# Shaping a minibinder for a Planococcaceae protein

The target is a cardiolipin synthase N-terminal domain-containing protein from Planococcaceae. Its binding site lies on helices and mixes nonpolar side chains with threonines and a few charged residues.

Target sequence: MGKKKNDSSMVGKAVTVAETALTLYTLQDVAKQKDFKMGNKLIWTPIVTFGKFVGPAAYYMFGRKSK

Starting minibinder, 88 residues: DEIFARFRRRATRAIIRLFELILGRPPPERYYRKVERVFDLLERGDYRGAEREAFAPEPGMSPDEYIVLANLLVVAIRAAAALRLLLQ

In silico complex, binder last:
Amino acid sequence: MGKKKNDSSMVGKAVTVAETALTLYTLQDVAKQKDFKMGNKLIWTPIVTFGKFVGPAAYYMFGRKSK
Amino acid sequence: DEIFARFRRRATRAIIRLFELILGRPPPERYYRKVERVFDLLERGDYRGAEREAFAPEPGMSPDEYIVLANLLVVAIRAAAALRLLLQ
Repeated sequence: MGKKKNDSSMVGKAVTVAETALTLYTLQDVAKQKDFKMGNKLIWTPIVTFGKFVGPAAYYMFGRKSK
Repeated sequence: DEIFARFRRRATRAIIRLFELILGRPPPERYYRKVERVFDLLERGDYRGAEREAFAPEPGMSPDEYIVLANLLVVAIRAAAALRLLLQ
């Protein structure tokens, strides 16, 4: 029983909050873009919503235009 | 209680704004009722019910509108869950 229950719960909470914050930030960025390197708003919206950390990473790498 | 009410108001405005930014027009008023139903369920702690409502189609909803609104509602459900965790 000597497991670190609070530490495990804190990590899970931190991951959930971080994923949510990144998703929110990235969706706002997708919604504001007029043009994309690849795809469009309709393709990137579900990728970012359901892709946890990977979805936003893919958007910034392959979807978002530089500068 | 008051914190959730503020969250609900801000999230509702964000959903409407993001819907408009993505699709180029605001959601029809009938979709506002769906947003309200989702938040009513979230206030009761019924996250599975809120998810079911988020994915339930509305009469006359185009595939594009469905994709966008369902995604925004799912994000709102996740945000509500995260707020609850922060308040513990």

The site runs from target Lys13 to Lys32 and from Lys41 to Phe50, and the binder meets it mainly with helices 1, 3 and 4. All structures and binding effects described here are computed, not measured. Each trial makes a mutation in the best design so far, called the parent.

## Helix 4 and the target's threonines

Trial 1. What does R78L, replacing an arginine on binder helix 4 with leucine, do?

Result: It is predicted to weaken binding greatly, and the parent stays. Arg78 lies against target Thr23 and hydrogen-bonds to it and to the backbone of target Thr49. A leucine side chain cannot make these bonds, which may be why the variant has no reliable placement on the target.

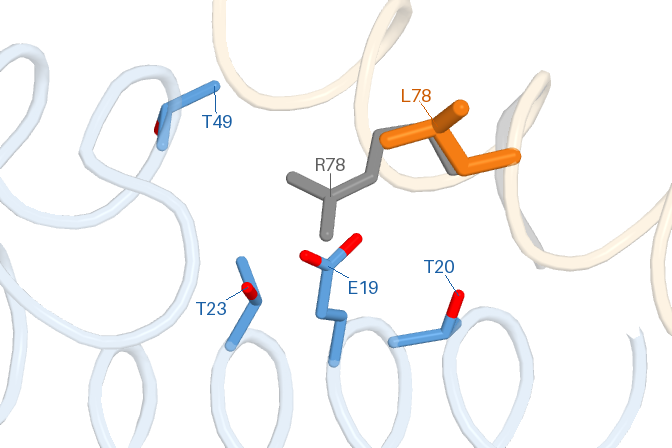
R78L, laid onto the parent's pose, with the old side chain gray, the new one orange, and target Glu19, Thr20, Thr23 and Thr49 blue. The close-ups each come from a single predicted structure, whose polar contacts are dashed; the text counts only contacts that most of the models share.

Trial 2. How does histidine fare at the same position, in R78H?

Result: This variant is also predicted to bind far more weakly and is dropped. Its position on the target is uncertain. Histidine can form hydrogen bonds, but it is shorter than arginine and usually neutral, so reach or charge may matter here.

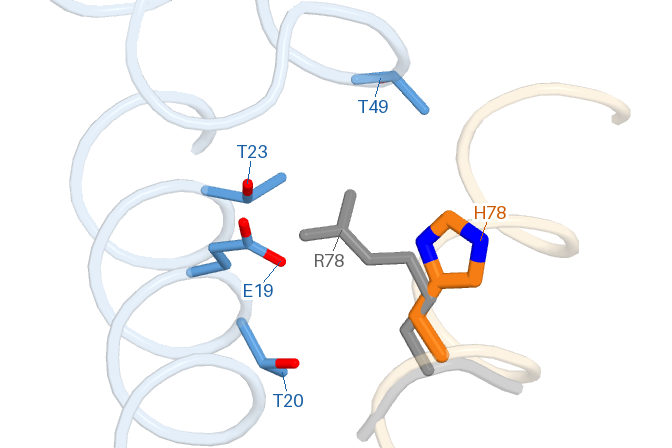
R78H beside target Glu19, Thr20, Thr23 and Thr49.

Trial 3. What follows when V74K puts lysine one turn earlier on helix 4?

Result: The mutation is predicted to strengthen binding and enters the parent. Like valine, Lys74 rests against target Thr49 and Phe50, presumably using the hydrocarbon part of its side chain. Binder Asn71 loses its hydrogen bond to target Thr49, so the contacts offer no clear reason for the gain.

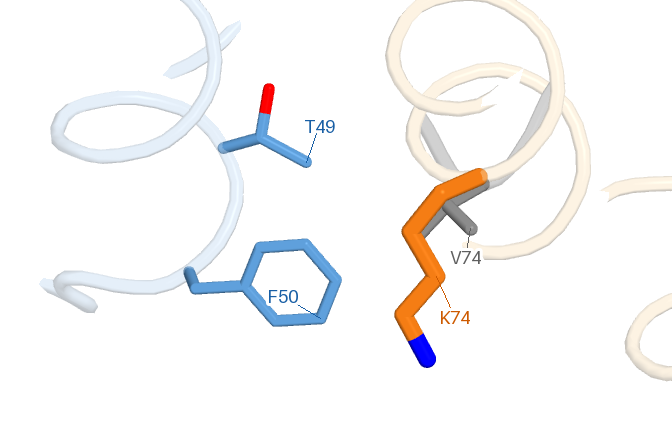
V74K with target Thr49 and Phe50.

## Helix 1 and the start of helix 4

Trial 4. On helix 1, what is the effect of L21M, from leucine to the more flexible methionine?

Result: Predicted binding is about the same, so Leu21 stays. Both residues touch target Ala31 and hydrogen-bond through their backbone to target Lys41. Methionine also reaches target Lys32, without evident benefit.

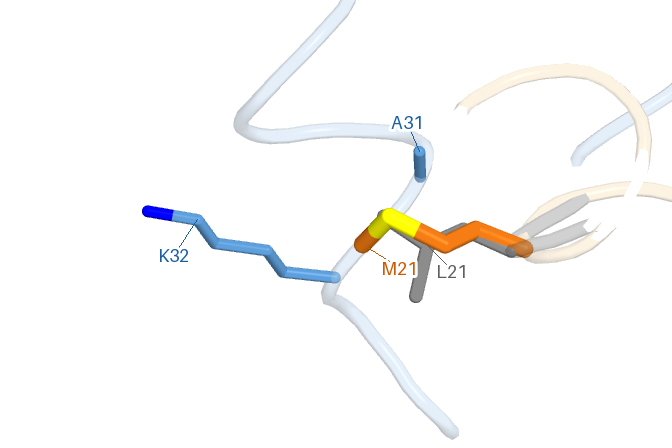
L21M with target Ala31 and Lys32.

Trial 5. And what does methionine do early in helix 4, in I67M?

Result: Much weaker binding is predicted, and Ile67 is retained. In this parent, isoleucine only grazes target Leu42 and Pro46. Methionine settles against both, and binder Asn71 regains its hydrogen bond to target Thr49. These added contacts do not explain the loss, and they show why more contact need not mean a better design.

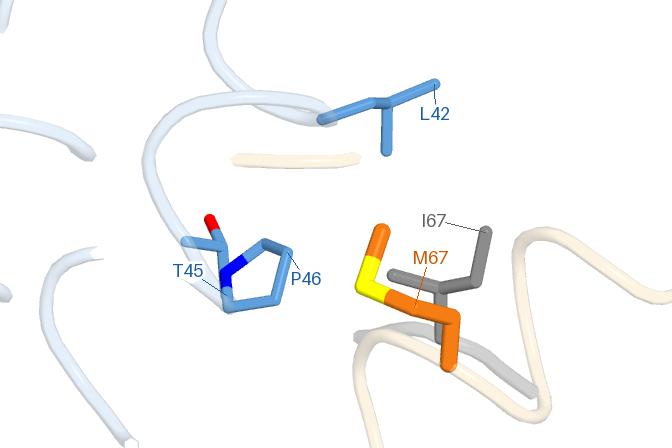
I67M near target Leu42, Thr45 and Pro46.

Trial 6. How does the design respond to I22D, an aspartate on helix 1?

Result: It is predicted to bind far more weakly, and the mutation is discarded. Ile22 sits against target Ala31 and Lys41, whereas the variant cannot be placed with confidence. A nearby lysine might seem to invite an acid, but the outcome suggests that this spot needs nonpolar bulk.

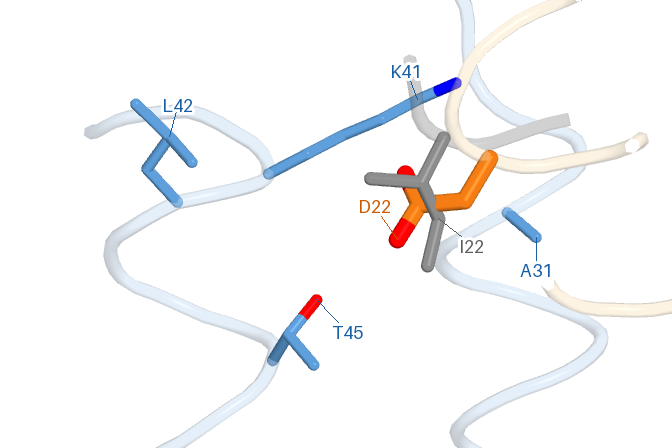
I22D among target Ala31, Lys41, Leu42 and Thr45.

## Helix 4, the C-terminus and helix 3

Trial 7. What happens with R78K, which exchanges arginine for lysine on helix 4?

Result: The variant is predicted to bind more tightly and becomes the parent. Just before this change, Arg78 hydrogen-bonds to target Thr23 and to the backbone of target Glu19 and Thr49. Lys78 gives up those bonds, stays against Thr23 and forms a salt bridge with Glu19. Together with the leucine and histidine trials, this suggests that the position needs a long, positive side chain, with lysine better placed to pair with the glutamate.

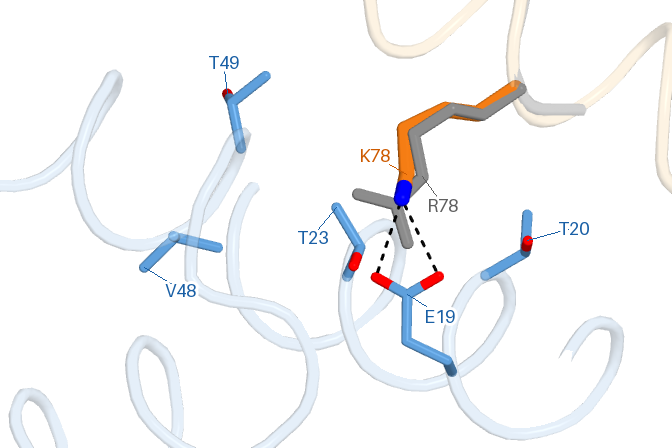
R78K with target Glu19, Thr20, Thr23, Val48 and Thr49.

Trial 8. What does Q88Y, a tyrosine at the binder's C-terminus, do?

Result: It is predicted to weaken binding sharply, so Gln88 remains. Glutamine hydrogen-bonds to target Lys13, while tyrosine hardly meets that residue. Losing the bond may contribute, as the rigid ring has less freedom to position its polar group.

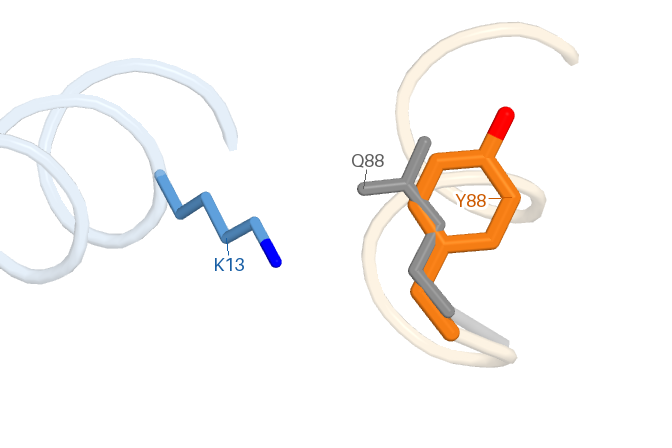
Q88Y beside target Lys13.

Trial 9. F55Y adds a hydroxyl to a ring on helix 3; what comes of it?

Result: A large loss of binding is predicted, and the parent keeps Phe55. Phenylalanine lies against target Phe50, a contact that nearly vanishes with tyrosine. Binder Lys78 also loses its packing against target Thr23, although binder Asn71 recovers its hydrogen bond to target Thr49. The hydroxyl probably disturbs a close fit between nonpolar rings.

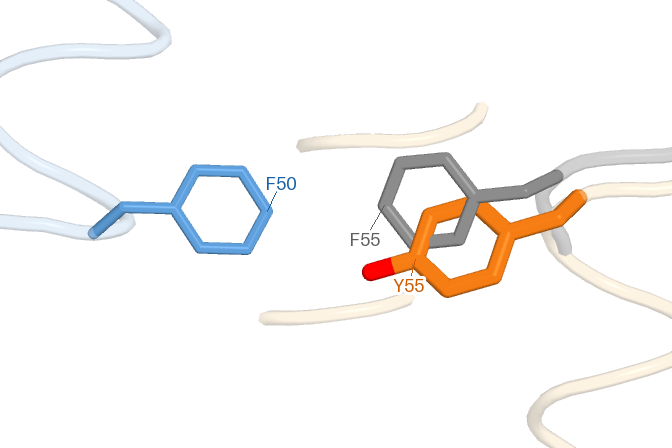
F55Y beside target Phe50.

## The middle of helix 4

Trial 10. What is the effect of V75A, which shortens valine to alanine?

Result: Tighter binding is predicted, and V75A is carried forward. Val75 contacts target Thr23, Leu24, Leu27 and Thr49, while alanine only brushes Leu24, Leu27 and Thr49. Meanwhile binder Lys78 trades its packing against Thr23 for hydrogen bonds to that residue and to the Thr49 backbone. The smaller side chain may let the helix settle where lysine can make these bonds.

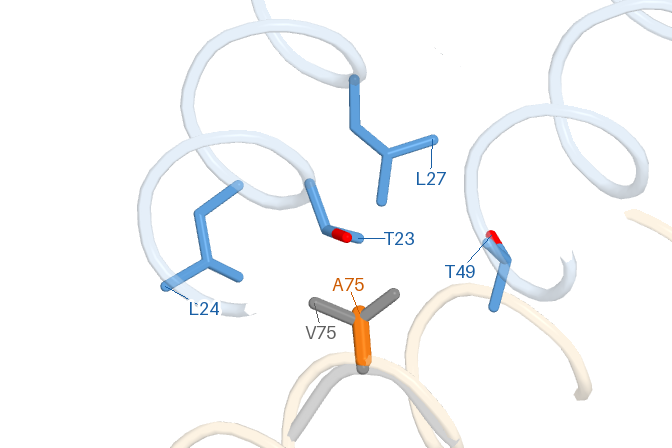
V75A among target Thr23, Leu24, Leu27 and Thr49.

Trial 11. One turn earlier, how does N71E, from asparagine to glutamate, fare?

Result: It is predicted to weaken binding severely and is set aside. Asn71 fits against target Thr45, Pro46 and Thr49, and with glutamate no dependable bound arrangement emerges. A longer, charged side chain is probably hard to accommodate among these uncharged residues.

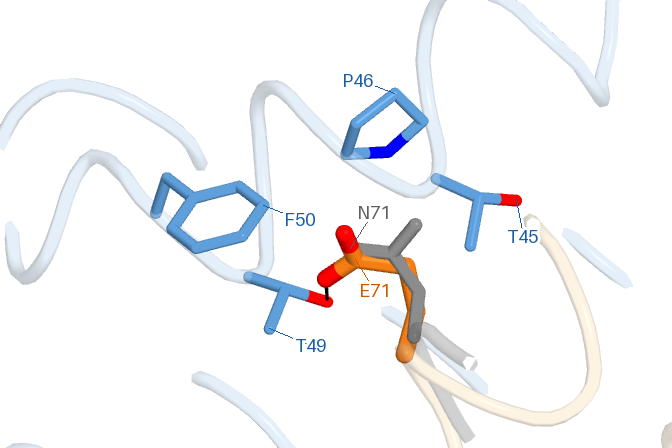
N71E with target Thr45, Pro46, Thr49 and Phe50.

Trial 12. What about serine at that position, in N71S?

Result: This design is predicted to bind more tightly and takes over as the parent. Ser71 keeps only the contact with target Thr49. Elsewhere, binder Arg17 comes near target Lys32, a pairing of like charges that is unlikely to help. Serine does better than asparagine and glutamate far worse, which suggests that room is limited here.

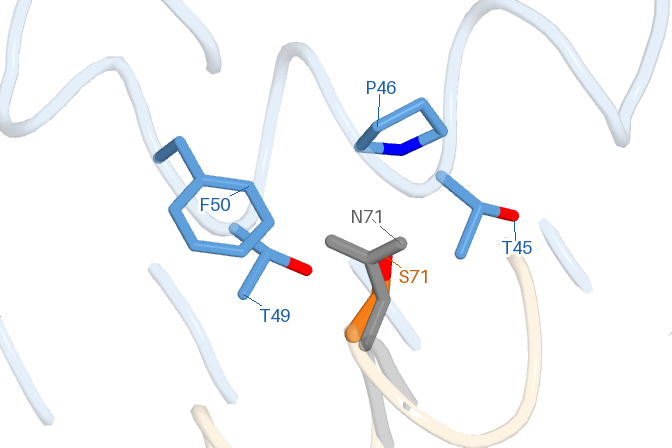
N71S with target Thr45, Pro46, Thr49 and Phe50.

Trial 13. What does K74R, exchanging one positive side chain for another, do?

Result: Predicted binding is essentially unchanged, and Lys74 stays. Arginine covers the same target residues, Thr49 and Phe50. Binder Arg17 is no longer close to target Lys32, but binder Lys78 loses its hydrogen bond to the Thr49 backbone, and these shifts may offset each other.

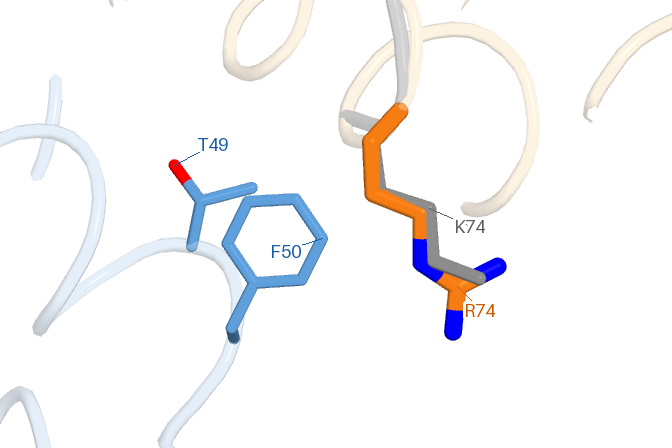
K74R beside target Thr49 and Phe50.

Trial 14. And if K74I replaces that lysine with nonpolar isoleucine?

Result: The variant is predicted to bind about as well as the parent, which is retained. Ile74 still meets target Thr49 and Phe50, and binder Ala79 gains a contact with target Leu24. Positive charge therefore seems unnecessary at position 74. Lysine, arginine and isoleucine are all larger than the original valine, which may matter, though valine is compared only in an earlier parent.

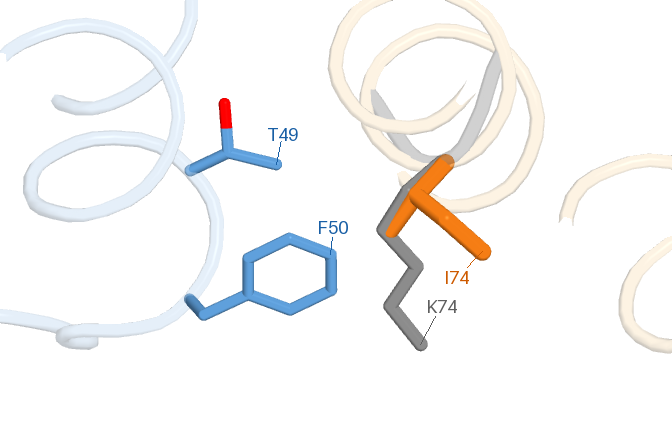
K74I beside target Thr49 and Phe50.

## Along helix 1

Trial 15. How does L23K, from leucine to lysine, affect the design?

Result: It leaves predicted binding much as it is and is not adopted. Either side chain only skims target Leu42, so this position probably contributes little to the interface.

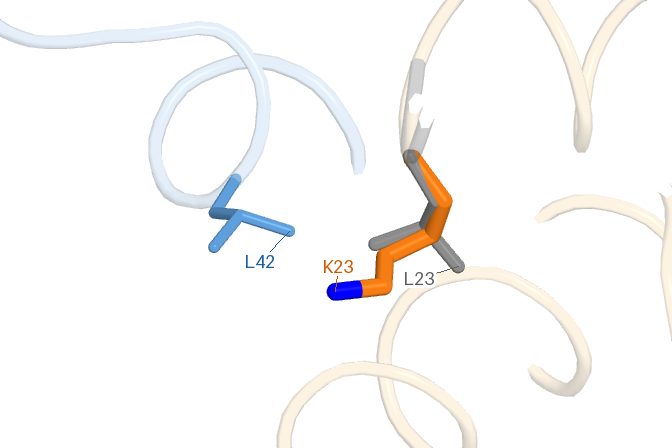
L23K near target Leu42.

Trial 16. What happens when R17A trims an arginine to alanine?

Result: No appreciable change in binding is predicted, and Arg17 remains. Arginine sits near the positive charge of target Lys32, while alanine has no lasting contact with the target. Any repulsion is probably mild, perhaps because water screens the charges.

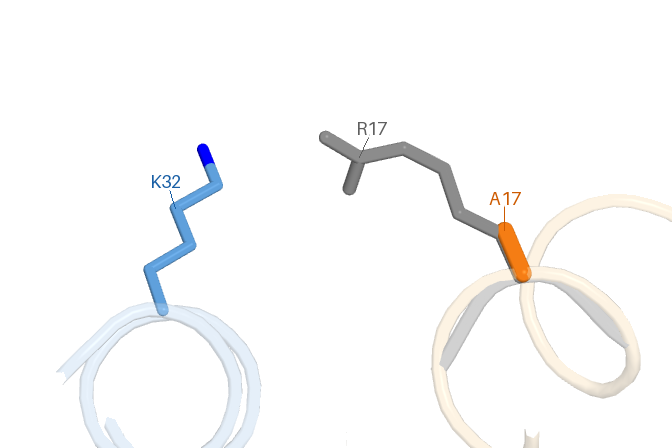
R17A near target Lys32.

Trial 17. What does I22Q, from isoleucine to the neutral, polar glutamine, do?

Result: The mutation is predicted to weaken binding greatly, so Ile22 stays. Glutamine preserves the contacts with target Ala31 and Lys41 and adds a hydrogen bond to target Thr45, while binder Arg17 is no longer near target Lys32. None of this looks harmful. However, aspartate also fares badly here, which suggests that burying a polar group costs more than a hydrogen bond repays.

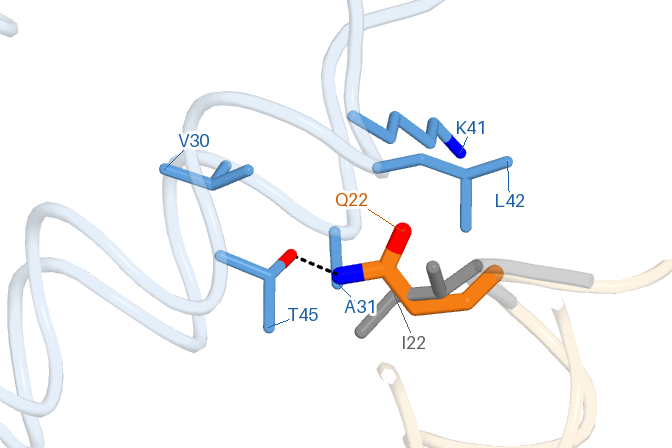
I22Q among target Val30, Ala31, Lys41, Leu42 and Thr45.

Trial 18. One turn earlier, what is the effect of L18T, from leucine to threonine?

Result: Predicted binding holds roughly level, and the parent keeps Leu18. Leucine leans on target Gln28, whereas threonine hydrogen-bonds to it, and binder Ile22 gains a contact with target Thr45. Here a polar contact seems able to stand in for a nonpolar one.

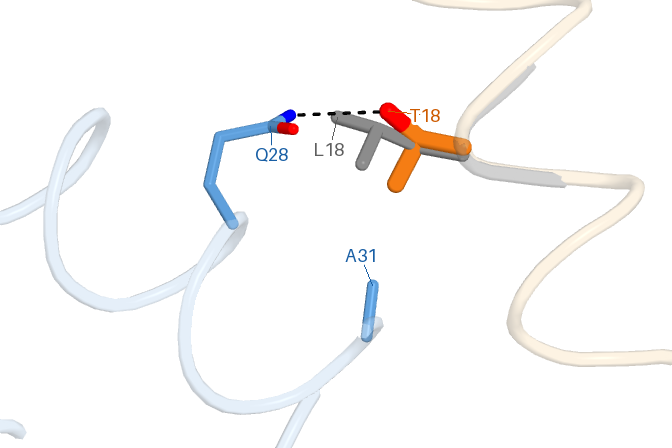
L18T with target Gln28 and Ala31.

## The whole interface

The best design is the one from trial 12, carrying N71S/V74K/V75A/R78K, all on helix 4. It is predicted to bind far more tightly than the starting design, and its interface is modelled with confidence.

Final sequence: DEIFARFRRRATRAIIRLFELILGRPPPERYYRKVERVFDLLERGDYRGAEREAFAPEPGMSPDEYIVLASLLKAAIKAAAALRLLLQ

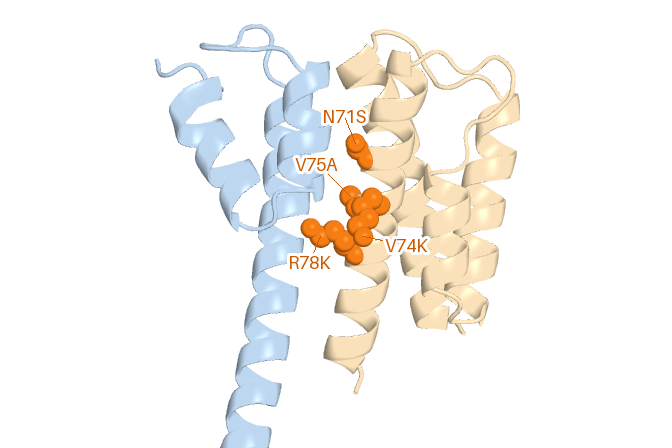
The final complex, with the target pale blue, the binder pale orange and the side chains of N71S/V74K/V75A/R78K as orange spheres.

The predictions favor a long, positive side chain at binder position 78, with lysine the best of those tried. It forms a salt bridge with target Glu19 and hydrogen-bonds to target Thr23 and the Thr49 backbone. Nearby they favor small residues, serine at 71 and alanine at 75, while position 74 accepts lysine, arginine or isoleucine against target Thr49 and Phe50.

Around this center, they favor keeping nonpolar binder residues: Ile22 against target Ala31 and Lys41, Phe55 against target Phe50, and Ile67 by target Pro46. Glutamine is preferred to tyrosine at 88, although its bond to target Lys13 is absent from the final model. Binder Asp64, Ala82, Leu85 and Leu86 also touch the target but are untested, and positions 17, 18, 21 and 23 tolerate the mutations tried.

The changes to avoid in the binder, according to these predictions, are leucine or histidine at 78, glutamate at 71, methionine at 67, tyrosine at 55 or 88, and a polar residue at 22, even one that adds a hydrogen bond.